Student: What stands out at this site on the target, a bacterial PIN domain-containing protein, is an arginine beside a hydrophobic patch. The binder is a nanobody, numbered sequentially along its chain.

Target: MVDAGPLVALMNKSDQWHGWAAPTIRALGETLHTTEAMLAEVCHHLRLHRAAIGGLLAAIETGVLCMHPVFPVRVSRVRELMGKYGRMDLADATLVVLSEQYPRAKLITTDETDFKVYRRRDGSPVPAIMPQA

Starting binder: QVQLQESGGGLVQAGGSLRLSCAASGRTSSLEIMGWFRQAPGKEREFVTAITWEDVITNYADSVKGRFTISRDNAKNTAYLQMNSLKPEDTAVYYCAGALTLLALLNGEYDYWGQGTQVTVSS

Here is the predicted structure of the unmutated complex.
């Protein structure tokens, strides 16, 4: 699973996390997974870089970036999470939901502060790959 | 290993057309994507277009959409760039590139590069 931060960092060489994100994602050698809510955040961050958005959409078309549905089937769980965590945005909630469906999958994120607080239904944290301090 | 050789560059008047070719040789079965980049004098190399080898999925820079078309011939291991309605600002050295992973669609990192072919568009 991949958060917006690492995806934006991968696609923007000037991003402070590019040097971490690019080799981290390349080393996985596998399909990347995310949600449509998170995709919308990535596209907002890349809104001045239309060719990058084109590349992102082409990556989805090839399947190297795989989209997982959350709505409408899992909206009740999203409501619970956002009710419990007042600072949680919609995209983060969809990733917690996705982690509950794929319990062993790891989330690539630069947002240590938020994701170390969030808990899945069973009380466990989302398994994560983060930049080293 | 993969070698890439561009051809078809030259001088053309504004409004004209050119067709560039990029022939791939060597271990070509490992290529997932081929693309074109260009570099004008004093500027950084910029993305122009790319095509995936298997699914024929394309991506274009906004500056060339509707004017340039990328295509491929798998039997000849060759990618083509049809450039129509050329403008003086299209003047650059055009580089063919190839990548071993579809992640190039996201990170823009290509593994193999050609030597480049000059395209000059006179006003």
């Amino acid at each position: 699973m991949v958060d917006a931060g690492p995806l934006v960092a991968l696609m923007n060489k000037s991003d402070q996390w590019h040097g971490w994100a690019a080799p981290t994602i390349r080393a996985l050698g596998e399909t990347l997974h995310t949600t449509e809510a998170m995709l919308a955040e990535v596209c907002h961050h890349l809104r001045l870089h239309r060719a990058a958005i084109g590349g992102l959409l082409a990556a989805i078309e090839t399947g190297v970036l795989c989209m997982h549905p959350v709505f409408p089937v899992r909206v009740s769980r999203v409501r619970e999470l956002m009710g419990k965590y007042g600072r949680m945005d919609l995209a983060d909630a969809t990733l917690v939901v996705l982690s509950e469906q794929y319990p062993r999958a790891k989330l690539i994120t630069t947002d240590e502060t938020d994701f170390k607080v969030y808990r899945r239904r069973d009380g466990s944290p989302v398994p994560a790959i983060m930049p080293q301090a | 290993q993969v070698q890439l050789q561009e051809s078809g560059g030259g001088l053309v008047q504004a409004g004209g057309s050119l067709r560039l070719s990029c022939a791939a040789s060597g271990r070509t079965s490992s290529l997932e994507i081929m693309g074109w980049f260009r570099q004008a004098p004093g500027k950084e190399r910029e993305f122009v277009t790319a095509i995936t080898w298997e699914d024929v999925i394309t991506n274009y820079a906004d500056s060339v959409k509707g004017r340039f078309t990328i295509s491929r011939d798998n039997a000849k291991n060759t990618a083509y760039l049809q450039m129509n309605s050329l403008k003086p600002e299209d003047t650059a050295v055009y580089y063919c590139a190839g990548a071993l992973t579809l992640l190039a669609l996201l990170n823009g990192e290509y593994d193999y590069w050609g030597q480049g072919t000059q395209v000059t568009v006179s006003s």

Tutor: That is the target's Arg26, initially paired with binder Asp111. The binder's CDR3 leucines cover the patch, and CDR2 lies against an adjoining helix. All structures and binding changes here are computed predictions, not observations.

Student: Each trial edits the best binder so far, the parent sequence. Do isoleucine 57 to methionine and glutamate 109 to glutamine make a better binder?

Tutor: No, a far poorer one is predicted. Ile57 in CDR2 rests on target Ala58, Glu61 and Thr62, while Glu109 in CDR3 only grazes the target. The variant has no reliable pose, so its contacts are unknown, and neither edit can be singled out.

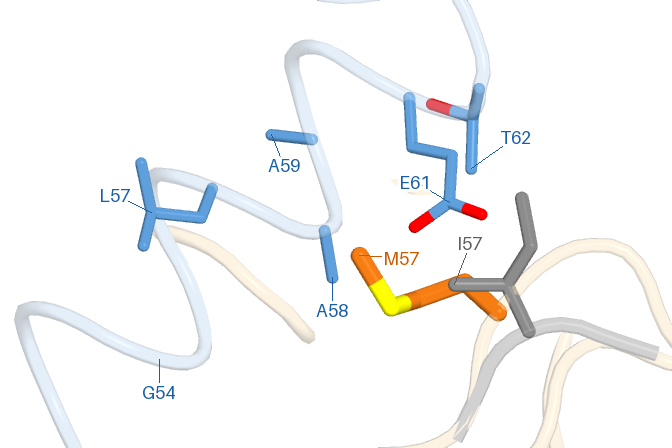
Isoleucine 57 to methionine, overlaid on the parent's pose near Ala58, Glu61 and Thr62, with the old side chain gray, the new orange and target residues blue. These views use one predicted model apiece and draw its polar contacts as dashes; only those that persist from model to model count as bonds in the text.

Student: Does leucine 106 to isoleucine compromise binding?

Tutor: Yes, in the prediction. Leu106 in CDR3 nestles among target Leu10, Met11, Leu56 and Ala59. Isoleucine is equally greasy but branches nearer the backbone, and it gives no dependable pose, suggesting that shape matters here.

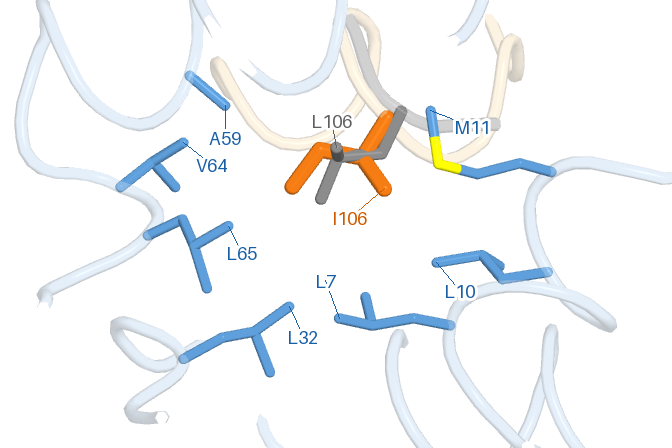
Leucine 106 to isoleucine, with target Leu10, Met11 and Ala59.

Student: With isoleucine 57 to leucine, is the complex more or less stable?

Tutor: Less stable, as modelled, and its arrangement is uncertain. Isoleucine's early branch may fit the target helix around Ala58 and Thr62 in a way leucine cannot copy.

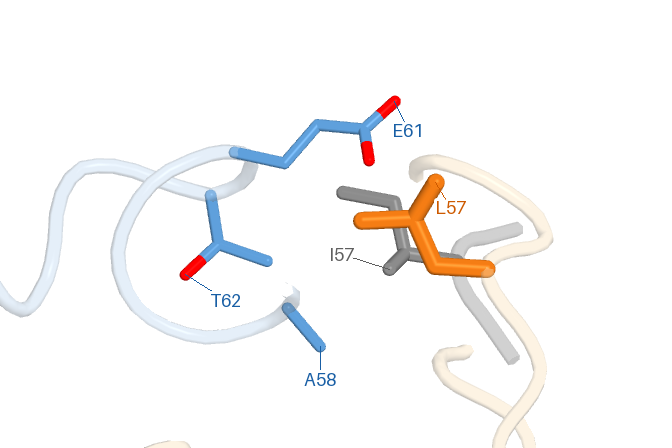
Isoleucine 57 to leucine, with target Ala58, Glu61 and Thr62.

Student: Suppose I claim that leucine 102 to arginine binds better.

Tutor: I disagree; it is predicted to bind worse. Leu102 in CDR3 covers target Thr62 and Val64. Arginine's placement is unresolved, but a long, charged side chain probably suits that largely nonpolar spot poorly.

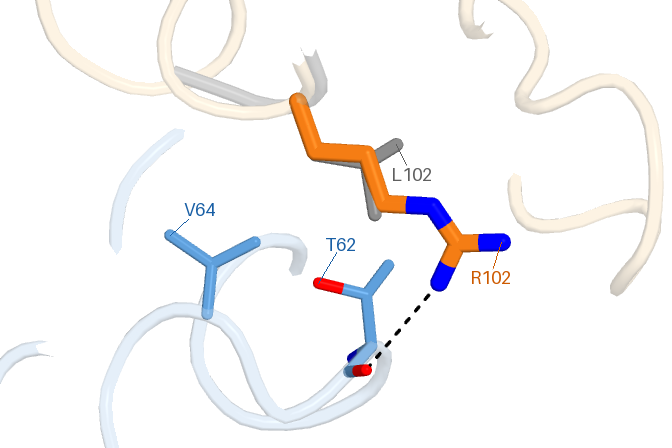
Leucine 102 to arginine, with target Thr62 and Val64.

Student: Does binding survive leucine 105 to glutamine with glutamate 109 to glutamine?

Tutor: No, predicted binding weakens sharply, with no settled pose. Leu105 in CDR3 lies over target Ala58 and Ala59, whose methyl groups offer an amide no hydrogen bonds. That could explain it, though the edits are not separated.

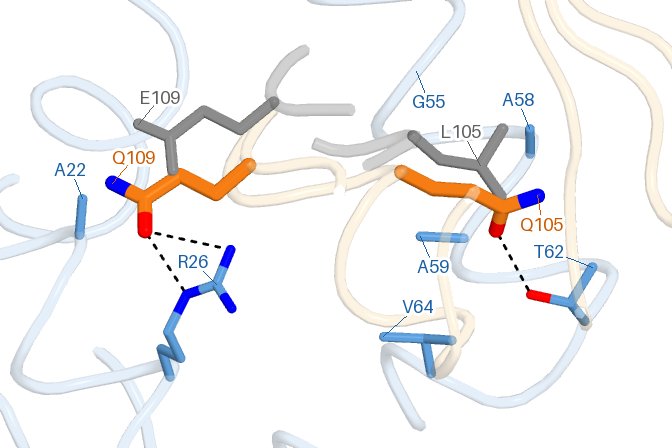
Leucine 105 and glutamate 109 each to glutamine, with target Arg26, Ala58 and Ala59.

Student: Is the binder better with isoleucine 57 to glutamate?

Tutor: No, it is predicted to be much poorer and cannot be placed reliably. The edit presumably trades Ile57's snug packing for a negative charge beside the target's Glu61.

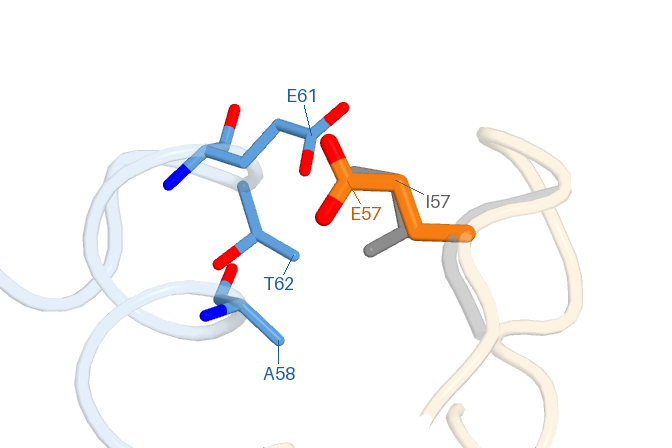
Isoleucine 57 to glutamate, overlaid on the parent's pose by target Ala58, Glu61 and Thr62.

Student: Do threonine 52 to valine, leucine 102 to tyrosine and leucine 106 to isoleucine compromise binding?

Tutor: Yes, severely, by the prediction. Thr52 in CDR2 only brushes target Thr62, whereas both leucines make hydrophobic contacts. No clear pose emerges. Ile106 is already unfavorable alone, and the others' share is unknown.

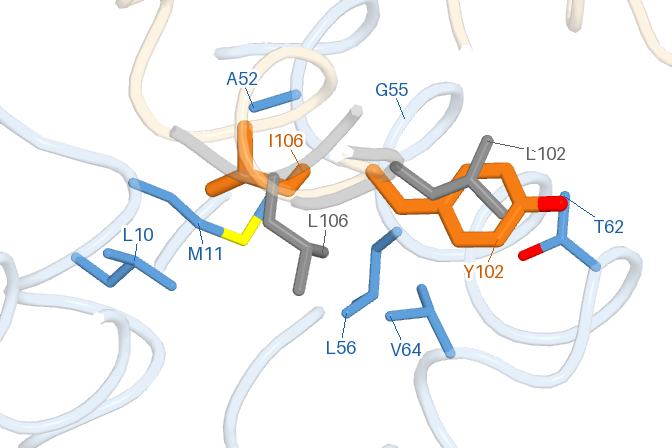
Leucine 106 to isoleucine and leucine 102 to tyrosine, overlaid on the parent's pose near target Leu10, Met11, Thr62 and Val64.

Student: How stable is the complex with asparagine 59 to serine?

Tutor: Much less stable, as computed, with an uncertain pose. Asn59 in CDR2 hydrogen bonds to the backbone of target Ala51 and sits against Gly54. Serine is polar too, but may be too short to reach.

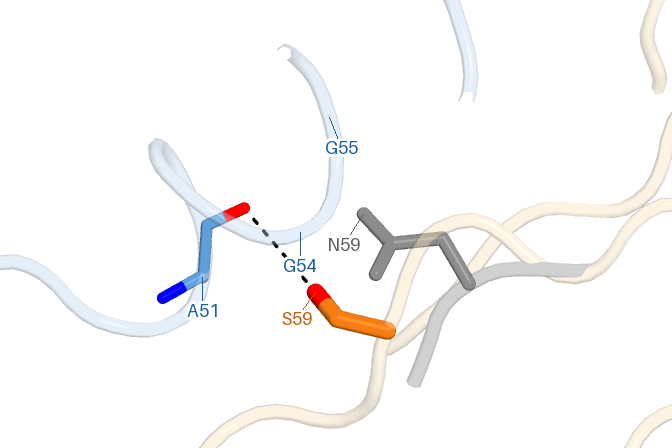
Asparagine 59 to serine, with target Ala51, Gly54 and Gly55.

Student: My claim is that leucine 102 to tyrosine, leucine 105 to isoleucine and leucine 106 to threonine bind better together.

Tutor: I disagree; predicted binding is far worse. Three leucines covering the patch change at once, and no trustworthy pose remains. Threonine's hydroxyl may be unwelcome near target Leu10 and Met11, but any of the edits could contribute.

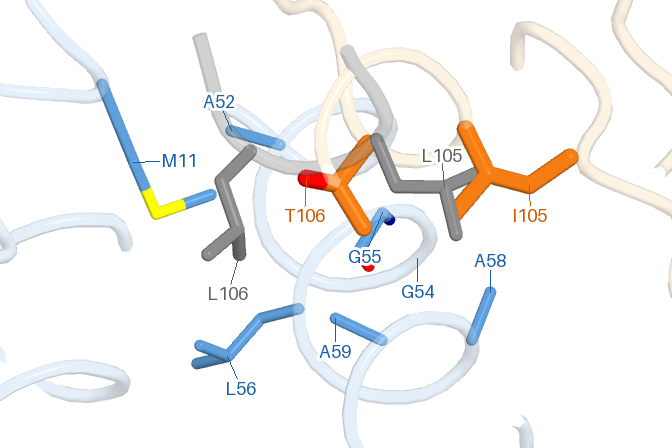
Leucine 106 to threonine and leucine 105 to isoleucine, overlaid on the parent's pose near target Met11, Leu56 and Ala59.

Student: Does binding survive asparagine 107 to aspartate?

Tutor: Yes, and it is predicted to improve. This CDR3 position keeps its contact with target Leu10 and adds a salt bridge to Arg26, plausibly because aspartate brings charge with little change in shape. Binder Leu103 now also touches Arg26, and Glu109 makes a backbone hydrogen bond with it. This becomes the parent sequence.

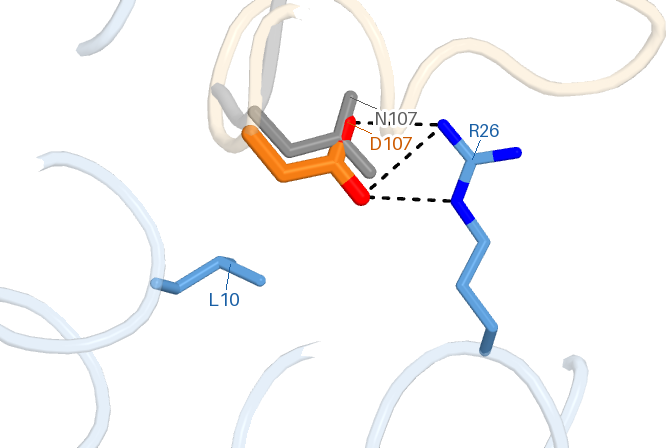
Asparagine 107 to aspartate, with target Leu10 and Arg26.

Student: Do leucine 105 to proline and leucine 106 to phenylalanine make a better binder?

Tutor: No, the prediction is far poorer, without a credible pose. Proline could bend the loop away from target Ala58 and Ala59, or phenylalanine could crowd the space by Met11.

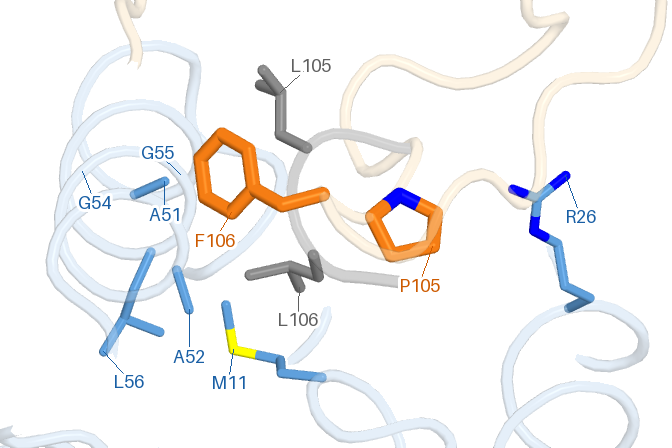
Leucine 105 to proline and leucine 106 to phenylalanine, overlaid on the parent's pose near target Met11, Gly55 and Leu56.

Student: Is binding compromised by isoleucine 57 to leucine, leucine 105 to phenylalanine and leucine 106 to valine?

Tutor: Yes, heavily, as modelled. All three positions normally meet the target helix bearing Ala58 and Ala59. They stay hydrophobic, yet the pose becomes doubtful, so greasiness alone seems insufficient.

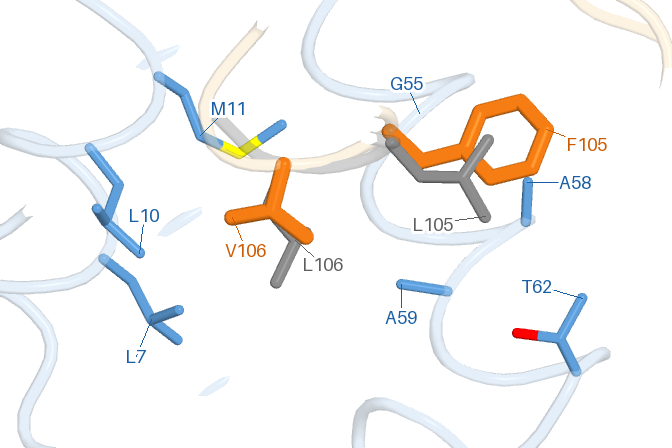
Leucine 106 to valine and leucine 105 to phenylalanine, with target Leu10, Met11, Ala58 and Ala59.

Student: What happens to stability with leucine 105 to valine, leucine 106 to phenylalanine and glutamate 109 to proline?

Tutor: Predicted stability drops steeply. In this parent, Glu109 has a salt bridge to target Lys13 besides its bond with Arg26. Proline removes the charge and constrains the backbone while two packing residues change shape. Without a firm pose, the causes stay entangled.

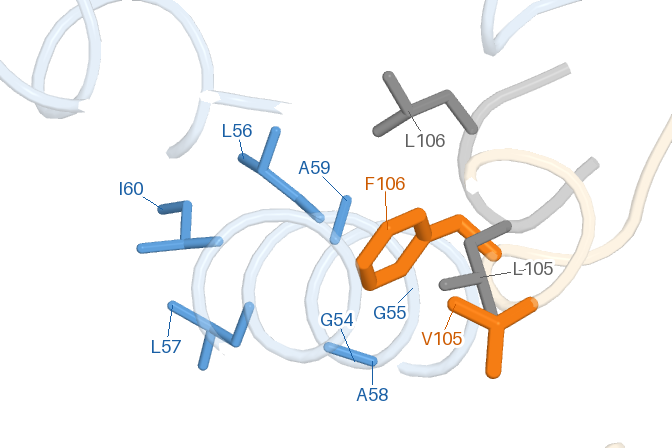
Leucine 106 to phenylalanine and leucine 105 to valine, overlaid on the parent's pose near target Leu56, Ala58 and Ala59.

Student: Say I claim that alanine 104 to proline with glutamate 109 to aspartate binds better.

Tutor: I disagree; it is expected to bind far worse, and its pose is unclear. Ala104 only skims target Arg26, but proline there might distort CDR3. The shorter aspartate might also miss target Lys13.

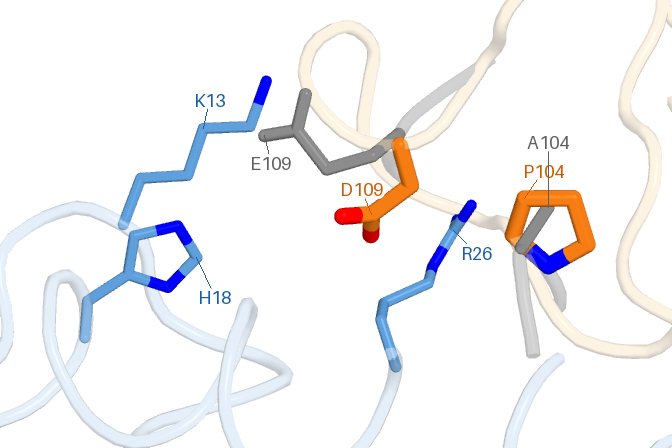
Glutamate 109 to aspartate and alanine 104 to proline, overlaid on the parent's pose near target Lys13, His18 and Arg26.

Student: Does binding stay intact with glutamate 32 to lysine and glutamate 109 to glutamine?

Tutor: Yes, and the prediction improves, so both carry forward. Position 32 in CDR1 has no lasting target contact before or after. Gln109 loses the salt bridge to target Lys13 but keeps the backbone hydrogen bond with Arg26. These contacts don't explain the gain, though they suggest the Lys13 bridge is dispensable.

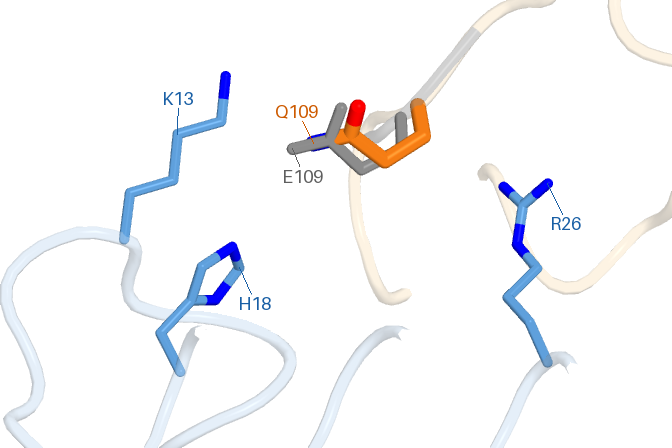
Glutamate 109 to glutamine, with target Lys13, His18 and Arg26.

Student: Is the binder better with leucine 102 to tyrosine and leucine 103 to glycine?

Tutor: No, it is computed to be much poorer, with no convincing pose. Leu103 reaches target Ile25, Arg26, Leu32 and Val64, and glycine has no side chain to fill that space. Tyrosine's bulk by target Thr62 may also count.

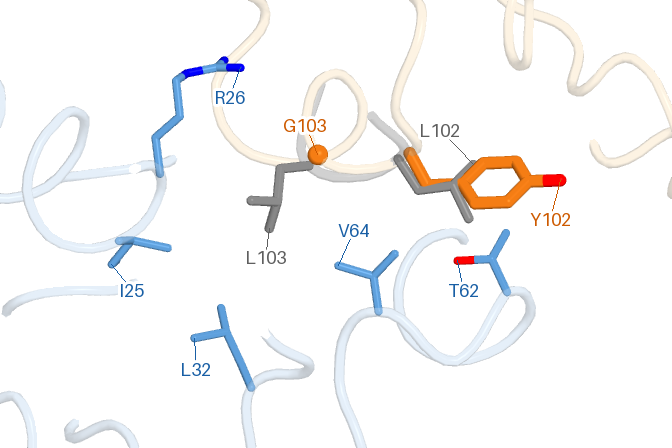
Leucine 103 to glycine and leucine 102 to tyrosine, with target Ile25, Leu32, Thr62 and Val64.

Student: Do valine 56 to glycine, threonine 101 to serine and glycine 108 to asparagine compromise binding?

Tutor: No, they are a predicted improvement and join the parent sequence. Positions 56 in CDR2 and 108 in CDR3 hold no persistent target contact either way. Thr101 leans on target Arg26, whereas serine only grazes Arg26 and Glu30, and binder Leu103 loses target Ile25. The contacts leave this gain unexplained.

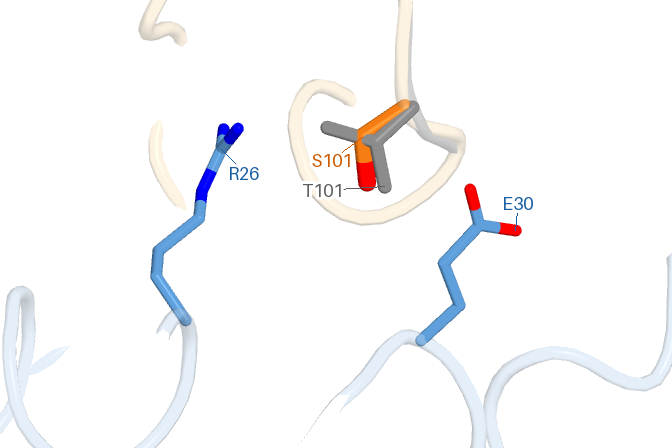
Threonine 101 to serine, with target Arg26 and Glu30.

Student: Is the complex more or less stable with leucine 103 to tryptophan?

Tutor: Less stable, the model predicts. Tryptophan keeps target Glu30, Leu32 and Val64 and adds Leu10 and Ile25, but leaves Arg26. Binder Gln109 also loses its backbone hydrogen bond with Arg26. The larger ring seems to gain packing at the expense of the contacts around that arginine.

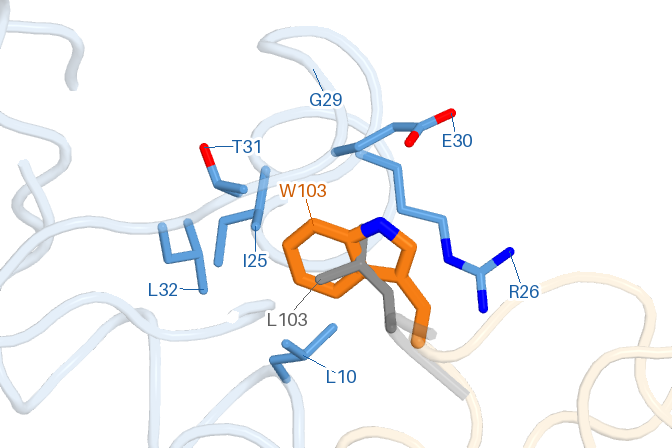
Leucine 103 to tryptophan, with target Leu10, Ile25, Arg26, Glu30 and Leu32.

Student: Which design is best overall?

Tutor: The one carrying Lys32, Gly56, Ser101, Asp107, Asn108 and Gln109. It is predicted to bind far better than the start, with moderate confidence in its interface.

Final binder: QVQLQESGGGLVQAGGSLRLSCAASGRTSSLKIMGWFRQAPGKEREFVTAITWEDGITNYADSVKGRFTISRDNAKNTAYLQMNSLKPEDTAVYYCAGALSLLALLDNQYDYWGQGTQVTVSS

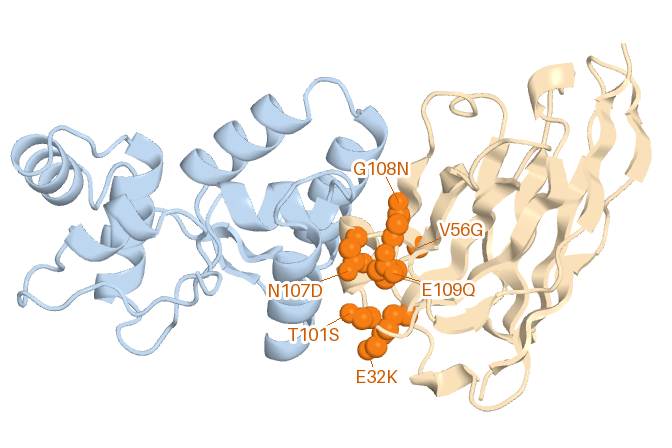
The final complex, with the target pale blue, the binder pale orange and side chains differing from the start as orange spheres.

Student: So what does this target want from a binder?

Tutor: The predictions favor leucines at binder positions 102, 103, 105 and 106, covering the target's Leu10, Met11, Leu32, Ala58, Ala59 and Val64, although 105 is only ever changed in combination. In CDR2 they favor isoleucine at 57 against the helix and asparagine at 59 to reach the backbone of target Ala51. Framework Asp62 stays against target Arg50, untested.

At target Arg26, they favor aspartate at binder position 107 for the salt bridge, with the backbone hydrogen bond from 109 preserved. They argue against charge at 57 or 102, a shorter side chain at 59, tryptophan at 103, and even similar-looking hydrophobic swaps at 57 and 106.